The starting design is a nanobody modelled against HisA1, an isomerase of histidine biosynthesis from Ruegeria sp. Its three CDR loops and part of its framework lie across a patch of target loops and neighbouring helices. All structures and binding effects described here are computed, and none is measured.

Target: MMIYPTMELLDGRCVTLDKGNLDAPMIWHVDPVETAKGFAEAGAEWMHLTDFNALQGDSSNQDLVEELIRTAGLPIQLGGGIRSREQAEFWIEKGVGRVVIGTMAAYDPAAVAELAKYYPDQVVLAVDVWQGQVMTEGWRKSGAWTPEAFVKAFGNAPFAGILVTDIDSDMSDLDAQLGLISGLAEQAHSPVIASGVVRSKDDISRLKYLPNISGALVGRALFNKTITLEEAMETAQPNPEPVAEFL

Starting nanobody: EVQLVESGGGLVQPGGSLTLSCAASGFTVSDSYLAWYRQAPGKKRELVAGITIKGSTNYKDSVRGRFTISRDNAKNSVYLQMNSLRAEDTAVYYCVTQTMEGEKFFDYWGQGTLVTVSS

The predicted pose of the binder on its target:
Amino acid sequence: MMIYPTMELLDGRCVTLDKGNLDAPMIWHVDPVETAKGFAEAGAEWMHLTDFNALQGDSSNQDLVEELIRTAGLPIQLGGGIRSREQAEFWIEKGVGRVVIGTMAAYDPAAVAELAKYYPDQVVLAVDVWQGQVMTEGWRKSGAWTPEAFVKAFGNAPFAGILVTDIDSDMSDLDAQLGLISGLAEQAHSPVIASGVVRSKDDISRLKYLPNISGALVGRALFNKTITLEEAMETAQPNPEPVAEFL
Amino acid sequence: EVQLVESGGGLVQPGGSLTLSCAASGFTVSDSYLAWYRQAPGKKRELVAGITIKGSTNYKDSVRGRFTISRDNAKNSVYLQMNSLRAEDTAVYYCVTQTMEGEKFFDYWGQGTLVTVSS
Repeated sequence: MMIYPTMELLDGRCVTLDKGNLDAPMIWHVDPVETAKGFAEAGAEWMHLTDFNALQGDSSNQDLVEELIRTAGLPIQLGGGIRSREQAEFWIEKGVGRVVIGTMAAYDPAAVAELAKYYPDQVVLAVDVWQGQVMTEGWRKSGAWTPEAFVKAFGNAPFAGILVTDIDSDMSDLDAQLGLISGLAEQAHSPVIASGVVRSKDDISRLKYLPNISGALVGRALFNKTITLEEAMETAQPNPEPVAEFL
Repeated sequence: EVQLVESGGGLVQPGGSLTLSCAASGFTVSDSYLAWYRQAPGKKRELVAGITIKGSTNYKDSVRGRFTISRDNAKNSVYLQMNSLRAEDTAVYYCVTQTMEGEKFFDYWGQGTLVTVSS
């Protein structure tokens, strides 16, 4: 299972939001560019980047995101404020590895399915879930979709991944969170990436045994030092062949 | 003790220029996040420009290309060069850093300097 070290930006700073609350971010005392380089140096194959200013229609992080793309030393999947094919193509041309699209996909599934066909392996579908509903507009608006209907609406569109975010991670039983993600993974025709469920090494251990889960985002737990990136990646590795088993 | 003292605000005509200065003490600007925020009457505080610990910059879209944040490590100071000023730029401008007290980080705000753009 792949680990995606996750960076979230607000006003040029690494933040963690509680249930998407922009008014009271937890702000980390780190440099974004040095942090991303650290992900590459630790041996991560990808990072996930969310631009919370762009989610609000604010391009204040654009120069910093472009710098991260050029200098981090690993491929980036970028989410936040990508609302048109033109915006998606802008970031692809800047060298982002993948674009992550949620709100646009909820409002125009056909356009996003076409985008995924045109840019194979470069489009990630975002499925942000709160209390059984797909959230849009930076987690501020309940959409018209259940998660199951939303994933089904895209049929066989060739997404690089389906990123499932549990917005209510602090209140959810882990078993309920894993049930949601596993249920969507059974319907999906693309690899599923779990987000909002990793709080410790134990959560990674449980995720890697679920069928059809290709990766997990790890954000808050890295910045608050509950787990190191090296520990997360080691824990996520497939179990070695059983030692001394005569099976 | 951390202190931030803003200066350089005033009254300016549209299309004019101002340079805001922020003198820092109690910490080193070269090792710090620094930003300019502004607050217009009846509005929320908003980011104008930031500079990361390692010197990367970011700008609010409406000021990008008109404003420049910089720091002078020798003078322990942060600047905001504001060009092509517009009426919409009228606000109190605050210098901001992130500082630590005990094991907890928080934002420290200067007192602010008023910029008025008016004919």

Numbering runs sequentially along each chain, without an antibody scheme. Binder Tyr33, Tyr37 and Leu47 gather around target Asp11, while CDR2 follows target His29 to Glu34 and reaches Glu67. CDR3 meets target His29 and Arg13, and framework Arg64 forms a salt bridge with target Asp63. Every swap is made in the binder, on the best design so far, called the parent.

## Design 1

Tyr33 hydrogen-bonds to the backbone of target Asp11 and rests against target Arg13. Does Tyr33→Arg bind more tightly than the parent?

Prediction: No, far less tightly. No reliable pose emerges. Placing a positive charge beside target Arg13, where an aromatic ring fitted, is a likely cause.

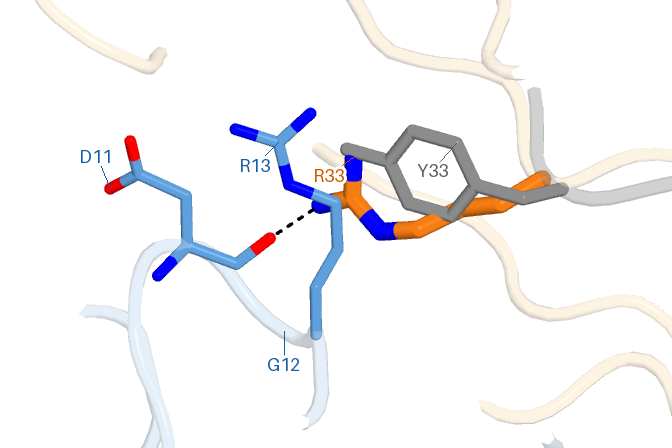
Tyr33→Arg near target Asp11, Gly12 and Arg13, with the old side chain gray, the new one orange and target residues blue. In every panel, a dashed line is a polar contact in that particular model; only those that persist from model to model count as bonds in the text.

## Design 2

Ser32 has no steady partner, and Ser56 hydrogen-bonds to target Glu67. Do Ser32→Arg and Ser56→Arg together improve binding?

Prediction: No, binding is much worse. Arg56 forms salt bridges with target Asp31 and Glu67, and Arg32 leans on target His29. However, binder Tyr37 loses its hydrogen bond to target Asp11, and binder Lys54 its backbone bond to target Asp31. The long side chains may shift the binder out of register.

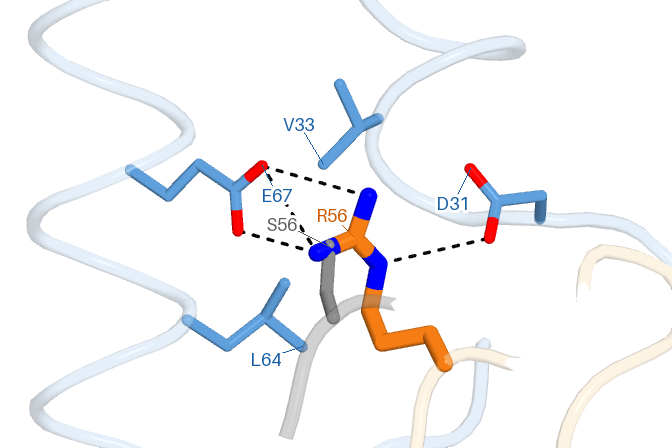
Ser56→Arg among target Asp31, Val33, Leu64 and Glu67.

## Design 3

Lys54 lies against target Asp31 and Glu34, and its backbone hydrogen-bonds to that aspartate. How does Lys54→Gln fare against the parent?

Prediction: It fares far worse, and its placement is uncertain. Glutamine could make the same backbone bond, so the missing positive charge beside two acids is the likelier problem.

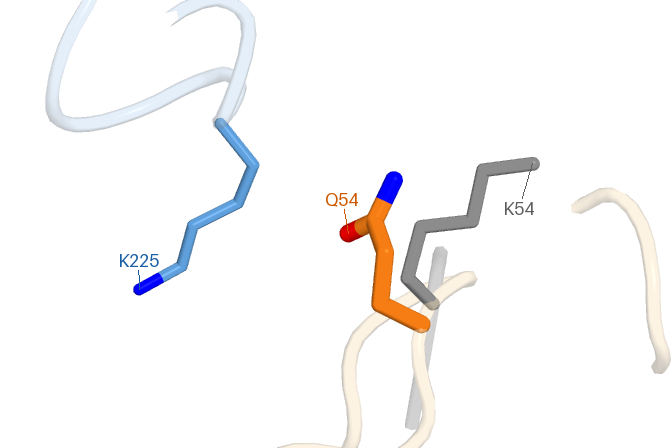
Lys54→Gln with target Lys225, the old binder laid onto the new pose.

## Design 4

Ser32, in CDR1, makes no lasting contact with the target. What is the net effect of Ser32→Asp?

Prediction: A net loss in binding. Asp32 gains a hydrogen bond to target His29 while binder Gln98 loses one, and binder Asp61 comes close to the like-charged target Asp58. Extra negative charge may suit this acidic surface poorly.

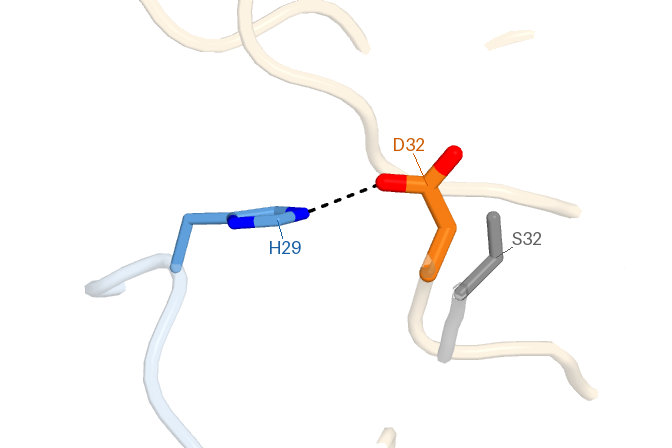
Ser32→Asp beside target His29.

## Design 5

Gln98, in CDR3, rests on target His29 and hydrogen-bonds to it. How does Gln98→Ala bind compared with the parent?

Prediction: Far more weakly, with no dependable pose. Alanine is probably too short to support CDR3 against the target loop.

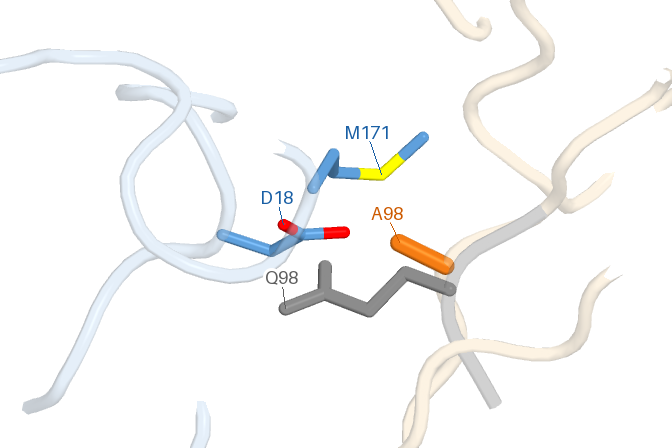
Gln98→Ala with target Asp18 and Met171, the old binder laid onto the new pose.

## Design 6

Neither Ser32 nor CDR3's Met100 touches the target steadily. Do Ser32→Asn and Met100→Gln give tighter binding?

Prediction: Yes, tighter, and this design becomes the parent. Asn32 hydrogen-bonds to target His29, while Gln98 loses its own bond there. Gln100 settles against the same histidine, and binder Phe105 gains contact with target Trp28. Neutral amides may engage this loop without the cost of a charge, though neither swap can be credited alone.

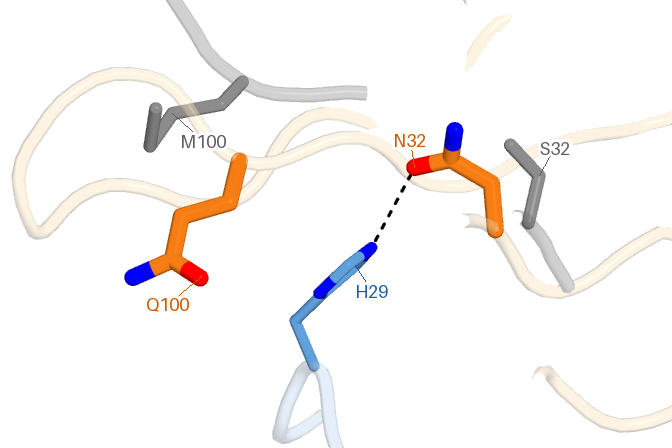
Ser32→Asn and Met100→Gln around target His29.

## Design 7

Ile53, in CDR2, nestles against target His29 and Val30, and its backbone bonds to target Asp31. Does Ile53→Tyr improve binding?

Prediction: No, binding is much worse, and the complex has no trustworthy arrangement. A large, rigid ring may not fit so close to the target backbone.

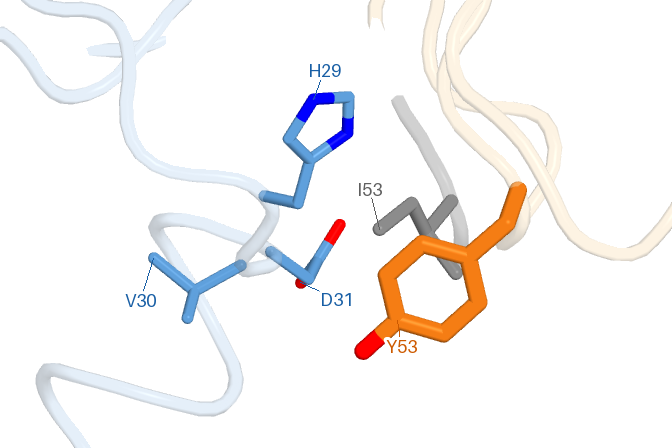
Ile53→Tyr beside target His29, Val30 and Asp31.

## Design 8

Phe105, in CDR3, contacts target Met26, Trp28 and His29. How does Phe105→Thr fare?

Prediction: It fares better and is carried forward. Thr105 only grazes target Ile27 and His29, so the contacts do not explain the gain. Perhaps a smaller residue gives CDR3 room to settle.

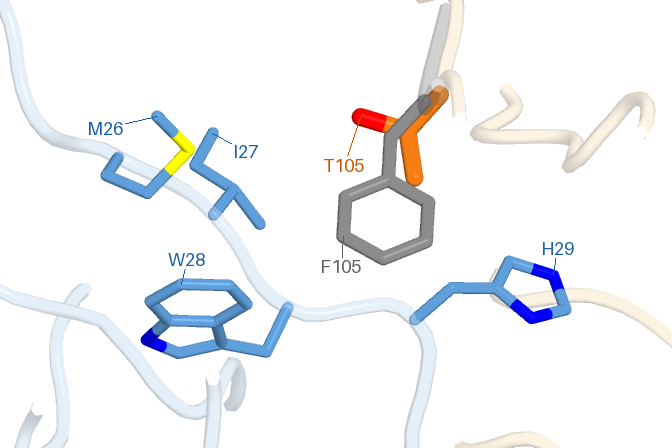
Phe105→Thr alongside target Met26 to His29.

## Design 9

Thr52 hydrogen-bonds to target Asp31 and rests on target Pro32. Asn58 skims target Asp11, Gly12, Ser60 and Asn61, while Thr99 brushes target His29. What is the net effect of Thr52→Asn, Asn58→Tyr and Thr99→Ser?

Prediction: A large net loss in binding, with no well-defined pose. Disturbing Thr52's contacts or crowding position 58 could be responsible, but the effects cannot be separated.

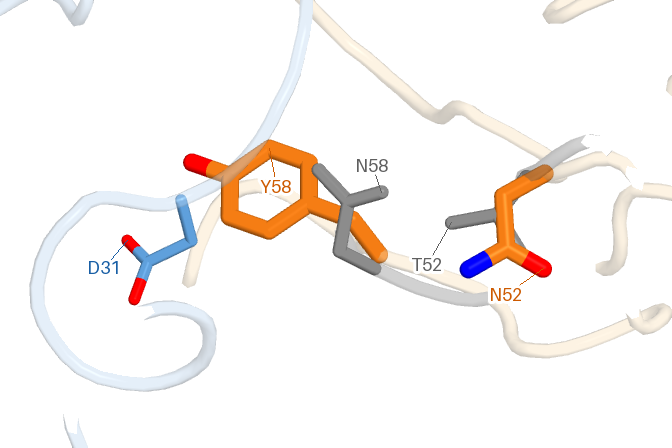
Asn58→Tyr and Thr52→Asn with target Asp31, the old binder laid onto the new pose.

## Design 10

Ile53 still lies against target His29 and Val30. How does Ile53→Ser bind compared with the parent?

Prediction: Far more weakly. Ser53 scarcely reaches target Asp31, binder Thr52 loses contact with target Pro32, and binder Gln98 lets go of target Ile27. Serine probably leaves a gap that loosens the wider fit.

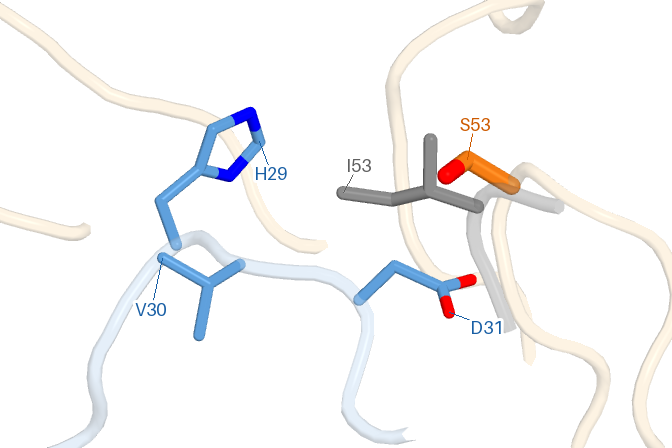
Ile53→Ser beside target His29, Val30 and Asp31.

## Design 11

Ile53 contacts target His29 and Val30, and Asn58 sits loosely near target Gly12 and Ser60. Gln98 touches and hydrogen-bonds with target Ile27 and His29. Do Ile53→Gln, Asn58→Val and Gln98→Tyr give tighter binding?

Prediction: Yes, tighter, and all three enter the parent. Gln53 hydrogen-bonds to the backbone of target Val30, and Val58 fits against target Gly12, Ser60 and Leu64. Tyr98 lies on target Ile27 and Arg13 and hydrogen-bonds to the arginine, which loses its salt bridge with binder Asp107. Better packing and new hydrogen bonds plausibly outweigh that loss, though each swap's share is unknown.

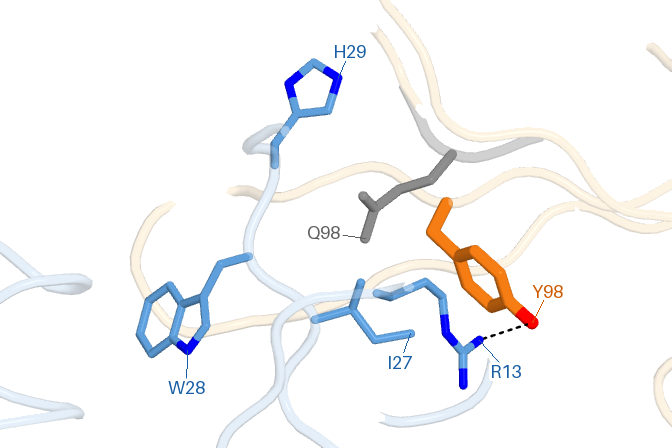
Gln98→Tyr among target Arg13, Ile27, Trp28 and His29.

## Design 12

Asn32 bonds to target His29, and Lys54 meets target Asp31 and Glu34. Gln100 contacts target Met26, Trp28 and His29, bonding to the histidine's backbone. Do Asn32→Ser, Lys54→Tyr and Gln100→Phe improve binding?

Prediction: No, binding is much worse, and the binder cannot be placed reliably. The swaps remove two hydrogen-bonding amides and, as in Design 3, the charge at position 54. Any of these may contribute.

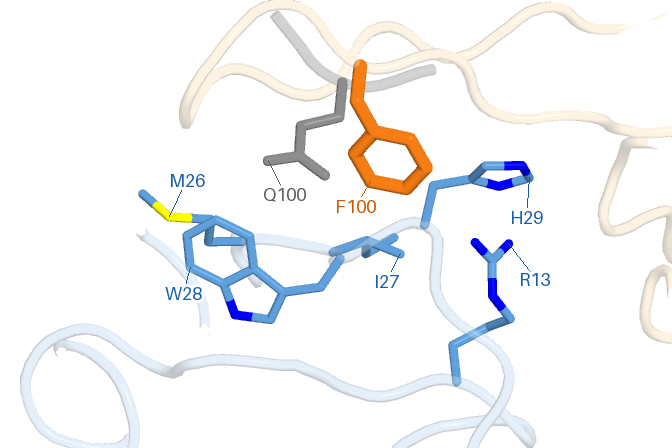
Gln100→Phe near target Arg13 and Met26 to His29.

## Design 13

Glu103, in CDR3, forms a salt bridge with target Arg220, hydrogen-bonds to target Asn224 and leans on target Trp28. How does Glu103→Phe fare?

Prediction: It fares far worse, with no convincing pose. Phenylalanine can make neither polar interaction, which suggests that the glutamate anchors CDR3 to this helix.

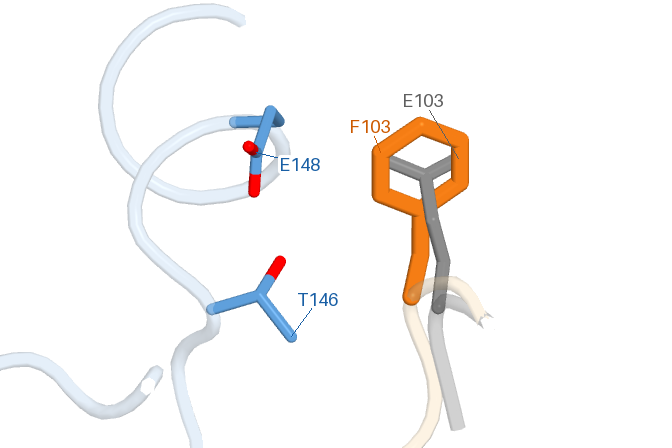
Glu103→Phe with target Thr146 and Glu148, the old binder laid onto the new pose.

## Design 14

Lys104, in CDR3, makes only glancing contact with target Met26. What is the net effect of Lys104→Trp?

Prediction: Essentially no net effect, so the parent stays. Binder Asn32 now also rests against target His29, but Trp104 still only brushes target Met26. This position probably lies too far toward the rim to matter much.

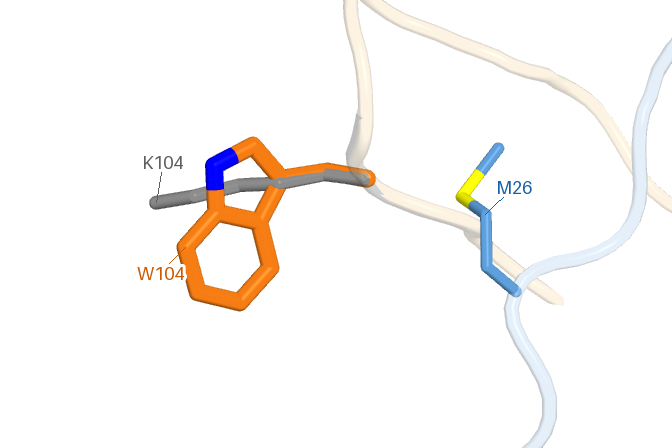
Lys104→Trp near target Met26.

## The resulting design

Design 11 is the best overall, with a confidently modelled interface and far better predicted binding than the start. It carries Ser32→Asn, Ile53→Gln, Asn58→Val, Gln98→Tyr, Met100→Gln and Phe105→Thr.

Final nanobody: EVQLVESGGGLVQPGGSLTLSCAASGFTVSDNYLAWYRQAPGKKRELVAGITQKGSTVYKDSVRGRFTISRDNAKNSVYLQMNSLRAEDTAVYYCVTYTQEGEKTFDYWGQGTLVTVSS

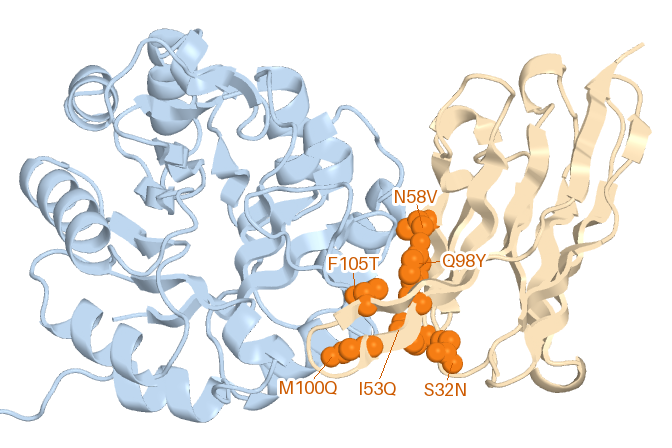
The final complex, with the target pale blue, the binder pale orange and side chains that differ from the start as orange spheres.

## What this target wants

The predictions favor a binder that follows the target loop from Met26 to Asp31 with neutral, hydrogen-bonding side chains. Binder Asn32 bonds to target His29, while binder Gln53, Gln100 and Thr105 bond to the loop's backbone. Binder Tyr33 and Tyr98 lie against target Arg13, and binder Val58 offers a compact nonpolar surface to target Leu64. The choices at binder positions 32, 53, 58, 98 and 100 are supported only in combination.

Charge is favored at specific sites: binder Lys54 beside target Asp31 and Glu34, and binder Glu103 facing target Arg220. The predictions disfavor removing either charge, putting arginine at binder position 33 or at 32 and 56 together, and using aspartate at 32, alanine at 98, or a very small or bulky aromatic residue at 53.